# A minibinder against YgfB, substitution by substitution

The starting design is a 92-residue minibinder that rests two helices against YgfB, a UPF0149 protein from Salmonella enteritidis PT4. All structures and binding effects here come from computation, not experiment.

Target sequence: MSIQNEMPGYNEMNRFLNQQGAGLTPAEMHGLISGMICGGNNDSSWQPLLHDLTNEGLAFGHELAQALRKMHAATSDALEDDGFLFQLYLPEGDDVSVFDRADALAGWVNHFLLGLGVTQPKLDKVTGETGEAIDDLRNIAQLGYDESEDQEELEMSLEEIIEYVRVAALLCHDTFTRQQPTAPEVRKPTLH

Starting binder sequence: SPRFEMFARRFERLARHVEAASDDEESRRVVRGLRRLIRKIERVDESNNAQLSEIEDVIDEILDVIGNPKLRALVYLLRAFRIILRLFKRRN

Folding the sequences together gives this model.
């Protein structure tokens, strides 16, 4: 079979979302799904939860539903990978301005925080490095950009901010989905 | 490791940019800190948590020096690498 469990391209996903009138961009949808996974959702309840959050509880049509299942599977696999394959789903290409990418990043982060918040009811009480990362993500989600004033700053900095967001998501995933110790720990500390 | 080498290359590019854009005391301290950071990355054994912690200390020293808001990209990259080091320490 030549078809893999791969995500659609950004523009194709955007077309599916627009046809459904879903009101979210592909970046926002990926952010939300990533946030739910990183916040500890690990079963099929992600779909009804997504419908409640984004579509007034109604399921999506077949094409969008299938594309979102592929996005969820690909995202879950990338977050579990030791090679850190997880990437943010943002618009790219010659016709995408740095401001388009920055707006997409803010939307991604805002929806990531929503996904974390619905899966972690005490998110505002998280401390330490993960709490600091969540605070940074809140600041990044609130950034507004003015094309006349901020172009040079964004051209120099946006990709490093994107990398930070990617790594912050990995930290959240590690923190909230780490296997709870059973009452003996499995092997790792005794194999040295 | 390819991952640590990627961060070292990004830090080198940012150090060159800081050096070219300004010659004030903060910029010189930041560039010196980044050069020290890069050398430690190049020598690190990523399975050695004490060495990873030494790199985190260098990152913290650089972060303490930065007050210029134009260095925000560097601040985020330093914080990203510090997170990566801590994830490696958890896996070792």
């Amino acid at each position: 079979m030549s078809i893999q469990n791969e995500m659609p391209g950004y523009n194709e996903m955007n077309r599916f979302l627009n046809q459904q009138g879903a009101g979210l961009t592909p970046a926002e949808m990926h952010g939300l799904i990533s946030g739910m996974i990183c916040g500890g959702n690990n079963d099929s309840s992600w779909q009804p939860l997504l419908h409640d959050l984004t579509n007034e509880g109604l399921a999506f049509g077949h094409e969008l539903a299938q594309a979102l299942r592929k996005m969820h599977a690909a995202t879950s696999d990338a977050l579990e990978d030791d090679g850190f394959l997880f990437q943010l789903y943002l618009p790219e290409g010659d016709d995408v301005s740095v401001f388009d990418r920055a707006d997409a990043l803010a939307g991604w982060v805002n929806h990531f925080l929503l996904g974390l918040g619905v899966t972690q009811p005490k998110l505002d009480k998280v401390t330490g490095e993960t709490g600091e990362a969540i605070d940074d993500l809140r600041n990044i989600a609130q950034l507004g950009y003015d094309e006349s004033e901020d172009q040079e700053e964004l051209e120099m900095s946006l990709e490093e901010i994107i990398e930070y967001v990617r790594v912050a998501a990995l930290l959240c995933h590690d923190t909230f989905t780490r296997q709870q110790p059973t009452a003996p720990e499995v092997r790792k500390p005794t194999l040295h | 490791s390819p991952r640590f080498e990627m961060f070292a290359r990004r830090f080198e590019r940012l150090a060159r940019h800081v050096e070219a854009a300004s010659d004030d005391e903060e910029s010189r301290r930041v560039v010196r800190g980044l050069r020290r950071l890069i050398r430690k990355i190049e020598r690190v054994d990523e399975s050695n948590n004490a060495q990873l912690s030494e790199i985190e200390d260098v990152i913290d020293e650089i972060l303490d020096v930065i007050g210029n808001p134009k260095l925000r990209a560097l601040v985020y990259l330093l914080r990203a690498f510090r997170i990566i080091l801590r994830l490696f320490k958890r896996r070792n």

Binder helix 4 supplies most of the interface. Its Y76, A80, I83 and I84 cover a largely hydrophobic patch that includes target I140, I161, Y164, V167 and L171, while A73 lies against target S157 and E160. Binder R79, R86 and R90 form salt bridges with target D136, E129 and D174, respectively. From binder helix 1, R3 touches target F84, R10 pairs with target E160, and H17 meets target M156.

## Candidate 1: R79K

With R79K in helix 4, the design is predicted to bind better than the start. Like arginine, lysine pairs with target D136 and leans on Y164, but it also forms a salt bridge with target E132. The shorter side chain may place its charge more comfortably between these acids. K79 is carried forward.

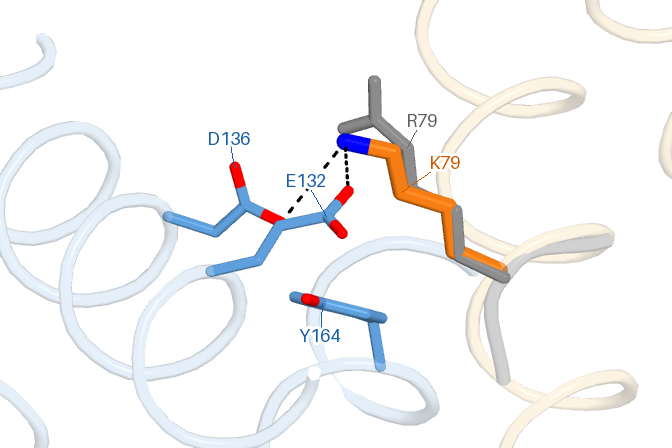
R79K beside target E132, D136 and Y164, with the old side chain gray, the new one orange and target residues blue. Dashes in these pictures mark polar contacts in a single prediction; the text counts only contacts that most of the models share.

## Candidate 2: A73G

A73G, also in helix 4, is predicted to bind better than the best design so far. Alanine's methyl group rests against target S157 and E160, whereas glycine only grazes them. Glycine usually costs helix stability, so the gain suggests a spot where even a methyl crowds the target. G73 is kept.

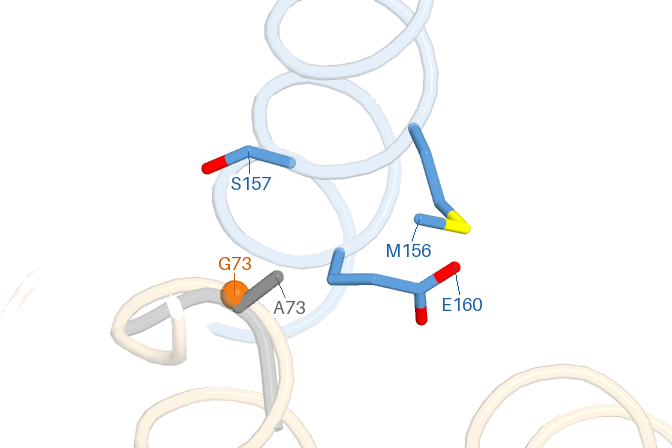
A73G near target M156, S157 and E160.

## Candidate 3: G73K and A80F

Together, G73K and A80F give a design predicted to bind far worse. The model cannot place this binder reliably, so its contacts are unknown. Both small residues faced the target, G73 near S157 and A80 against Y164 and V167. Crowding is plausible, but neither substitution can be blamed alone, and both are dropped.

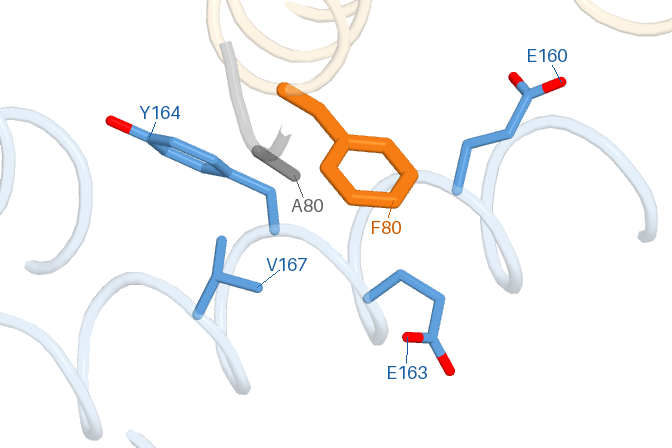
A80F with target E160, E163, Y164 and V167.

## Candidate 4: R3Q and F88V

Combining R3Q and F88V leaves predicted binding about the same. In helix 1, glutamine retains arginine's contact with target F84 and adds a hydrogen bond to target R166. Binder position 88, in helix 4, makes no consistent target contact with either side chain. Neither substitution is kept.

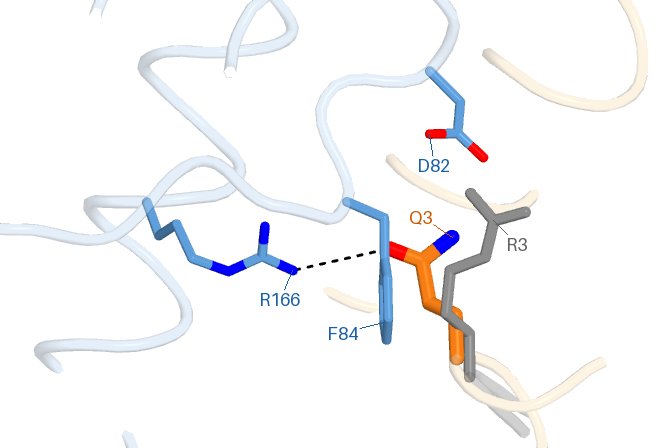
R3Q with target D82, F84 and R166.

## Candidate 5: R3Q

On its own, R3Q is predicted to bind about as well as the best design so far. Glutamine again lies against target F84, this time without the bond to R166. The positive charge at binder position 3 appears dispensable, but removing it brings no advantage, so R3 stays.

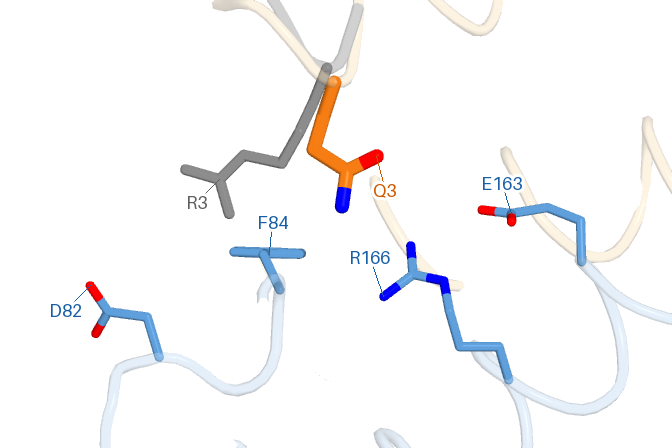
R3Q near target D82, F84, E163 and R166.

## Candidate 6: K79W

K79W makes little difference to predicted binding. Tryptophan gives up the salt bridges to target E132 and D136 while keeping contact with Y164. Its broad ring, or a new salt bridge between binder R72 and target E153, may compensate. Charge alone therefore does not explain the preferences at position 79. Lysine is retained.

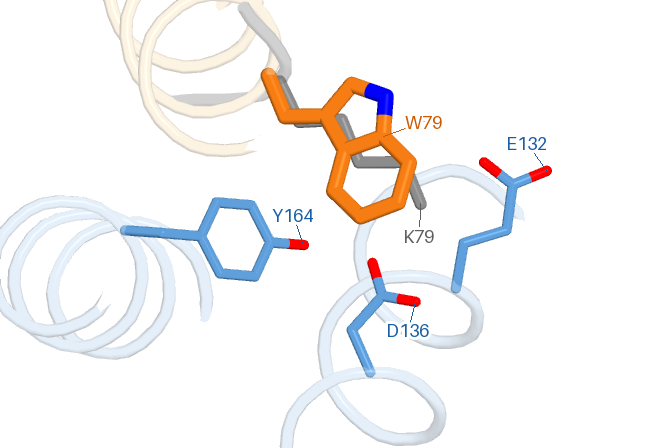
K79W beside target E132, D136 and Y164.

## Candidate 7: G73R and I83Y

The candidate carrying G73R and I83Y is predicted to bind far worse. Arginine reaches target E149, S157 and I161, while tyrosine keeps isoleucine's contacts with target V167 and L171 but loses Y164. The binder shifts, and its helix 1 residues R3 and F7 lose contact with target F84 and E163. Added bulk at either position may force this movement. The pair is discarded.

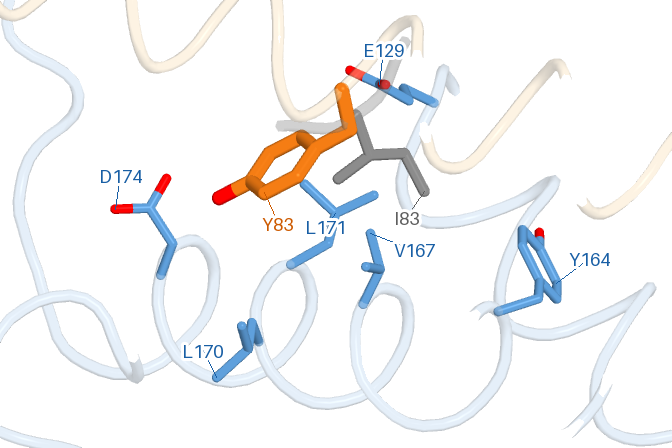
I83Y among target E129, Y164, V167, L170, L171 and D174.

## Candidate 8: I84L

Predicted binding is essentially unchanged by I84L. Isoleucine in helix 4 sits against target V167, which leucine only brushes. Either this contact matters little or new salt bridges elsewhere, such as binder K70 with target E153, offset its weakening. The binder keeps I84.

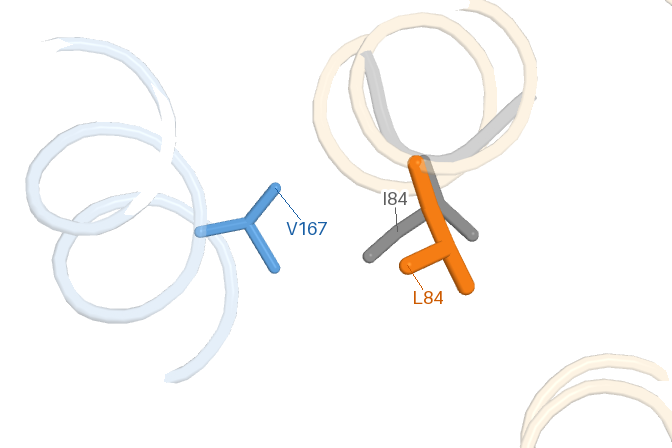
I84L next to target V167.

## Candidate 9: G73N

With G73N alone, the design is predicted to bind far worse. Asparagine touches target S157 and E160 more fully than glycine does, and even hydrogen-bonds to S157. However, binder F7, R10 and L14 lose contacts with target E163, E159 and M156, respectively. A side chain here probably hinders close approach, which also fits the results with alanine, lysine and arginine. G73 stays.

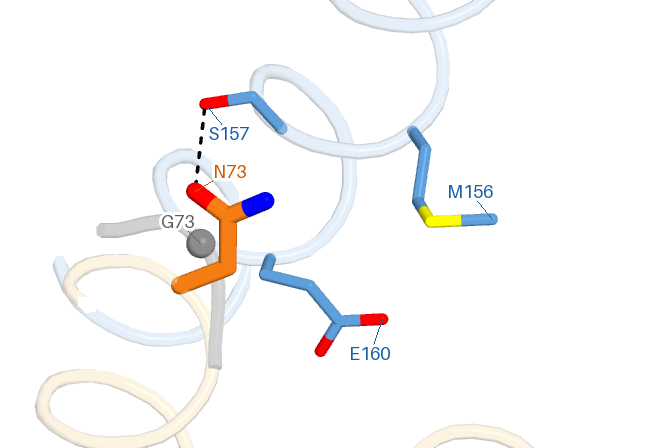
G73N near target M156, S157 and E160.

## Candidate 10: Y76W

Y76W, in helix 4, is predicted to bind worse. Tryptophan meets the same target residues as tyrosine: D136, I140, I161 and Y164. These contacts do not explain the decline, although the larger ring may fit the space less well. Y76 is retained.

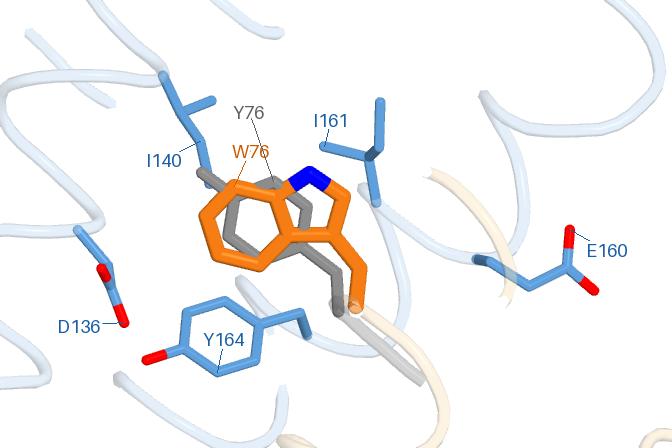
Y76W with target D136, I140, E160, I161 and Y164.

## Candidate 11: Y76F

The Y76F candidate is predicted to bind about equally well. Phenylalanine preserves tyrosine's contacts with target D136, I140, I161 and Y164. Since it lacks only the hydroxyl, that group seems to contribute little on this mostly nonpolar surface. The best design so far is unchanged.

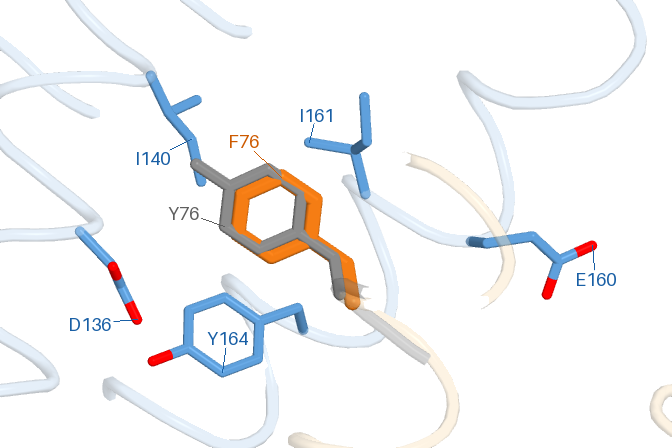
Y76F among target D136, I140, E160, I161 and Y164.

## Candidate 12: R13E and Y76I

Pairing R13E with Y76I yields a design predicted to bind far worse. In helix 1, R13 had only a glancing contact with target M156, and glutamate makes no lasting contact. Isoleucine at 76 touches target E160, I161 and Y164 but loses D136 and I140. The new negative charge may be repelled by the acidic target, or the β-branched isoleucine may fit poorly. This candidate cannot separate the two, and neither is kept.

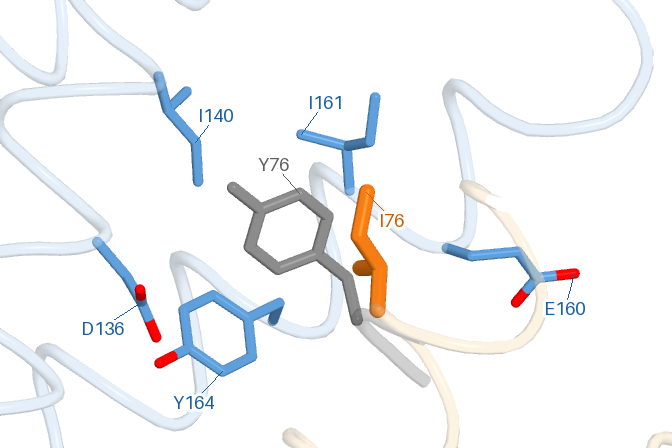
Y76I with target D136, I140, E160, I161 and Y164.

## Candidate 13: Y76K

Y76K is predicted to bind far worse. Lysine keeps contact with target Y164 but loses D136, I140 and I161. Although the surrounding surface is acidic, a charged tip probably suits this spot between isoleucines poorly. Tyrosine remains.

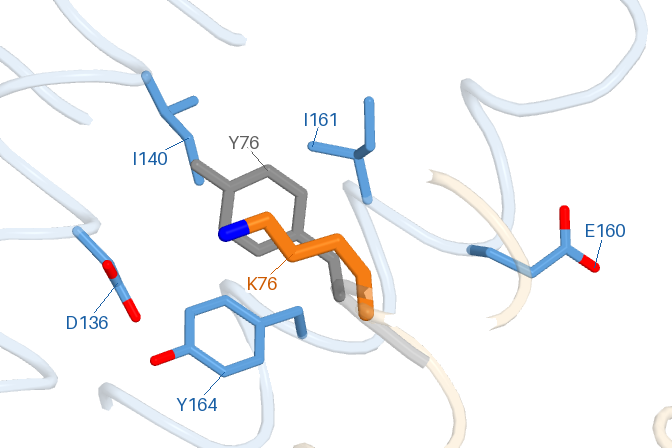
Y76K near target D136, I140, E160, I161 and Y164.

## Candidate 14: R72Y

After R72Y in helix 4, predicted binding stays level. Arginine's salt bridge with target E149 becomes a hydrogen bond, and the tyrosine lies against target S157 and I161. The extra packing may balance the lost charge pairing. R72 stays in place.

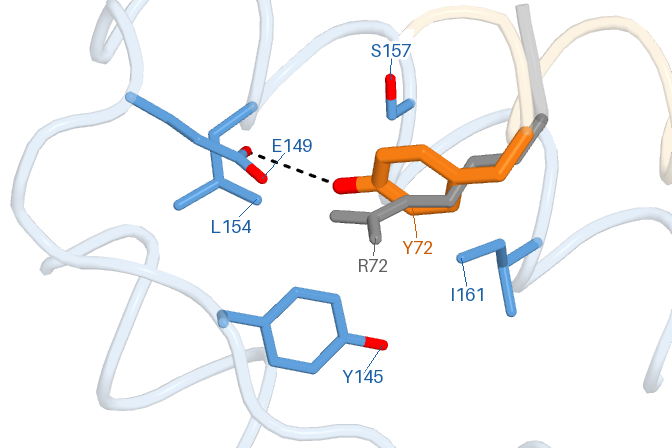
R72Y with target Y145, E149, L154, S157 and I161.

## Candidate 15: F7Y and L14N

With F7Y and L14N, both in helix 1, the design is predicted to bind slightly better. Tyrosine keeps phenylalanine's contact with target E163 and adds a hydrogen bond to it. Asparagine still touches target M156 and hydrogen-bonds to E160, which leucine merely rested against. The backbone of binder G73 also gains a hydrogen bond to target S157. Offering donors to nearby carboxylates plausibly helps, though the small gain cannot be assigned to either substitution. Both are carried forward.

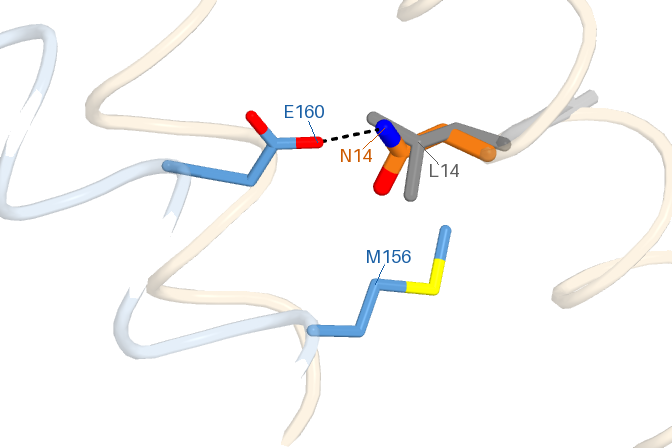
L14N beside target M156 and E160.

## Candidate 16: Y76L

Y76L is predicted to bind about as well as the best design so far, which now includes Y7 and N14. Leucine keeps target I161 and Y164 but loses D136 and I140, so an aromatic ring appears unnecessary here. Isoleucine lost those same contacts, which suggests that their loss alone does not explain the result for R13E with Y76I. Leucine is not adopted.

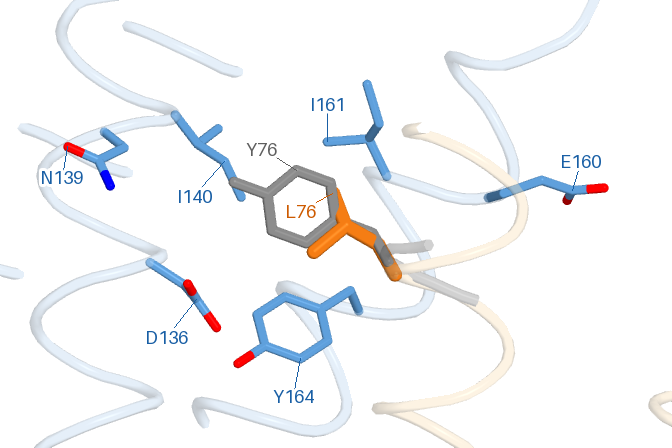
Y76L among target D136, N139, I140, E160, I161 and Y164.

## The resulting design

The best design overall is candidate 15, which carries F7Y, L14N, A73G and R79K. It is predicted to bind far better than the start, and its interface is modelled with confidence.

Final binder sequence: SPRFEMYARRFERNARHVEAASDDEESRRVVRGLRRLIRKIERVDESNNAQLSEIEDVIDEILDVIGNPKLRGLVYLLKAFRIILRLFKRRN

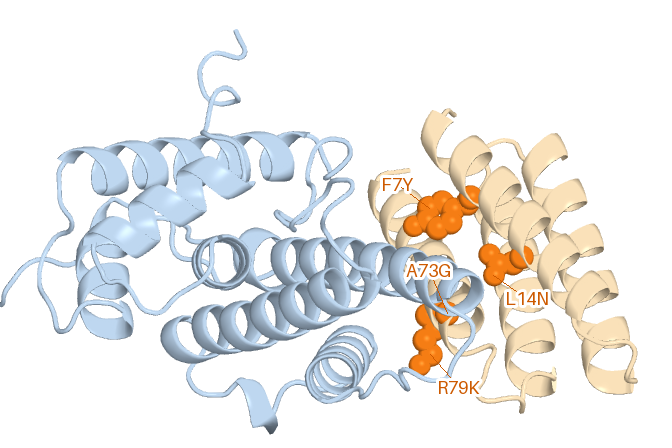
The whole final complex, with the target pale blue, the binder pale orange and side chains that differ from the start as orange spheres.

## What YgfB wants from a binder

The predictions favor a closely seated helix 4, with binder Y76, A80, I83 and I84 covering the target's hydrophobic patch. Position 73 does best as glycine, and larger residues there are best avoided even when they add a hydrogen bond. Position 76 accepts tyrosine, phenylalanine or leucine, but tryptophan is disfavored and lysine strongly so. A80F, I83Y, R13E and Y76I appear only in pairs predicted to bind far worse, so they warrant caution, though their separate effects are unknown.

Around this core, the favored design meets target acids with basic residues at binder positions 10, 13, 79, 86 and 90. At 79, lysine is preferred to arginine, although tryptophan does about as well as lysine. Binder positions 3, 72, 84 and 88 tolerate the substitutions tried. On helix 1, the predictions slightly favor Y7 and N14 together, as hydrogen-bond donors to target E163 and E160.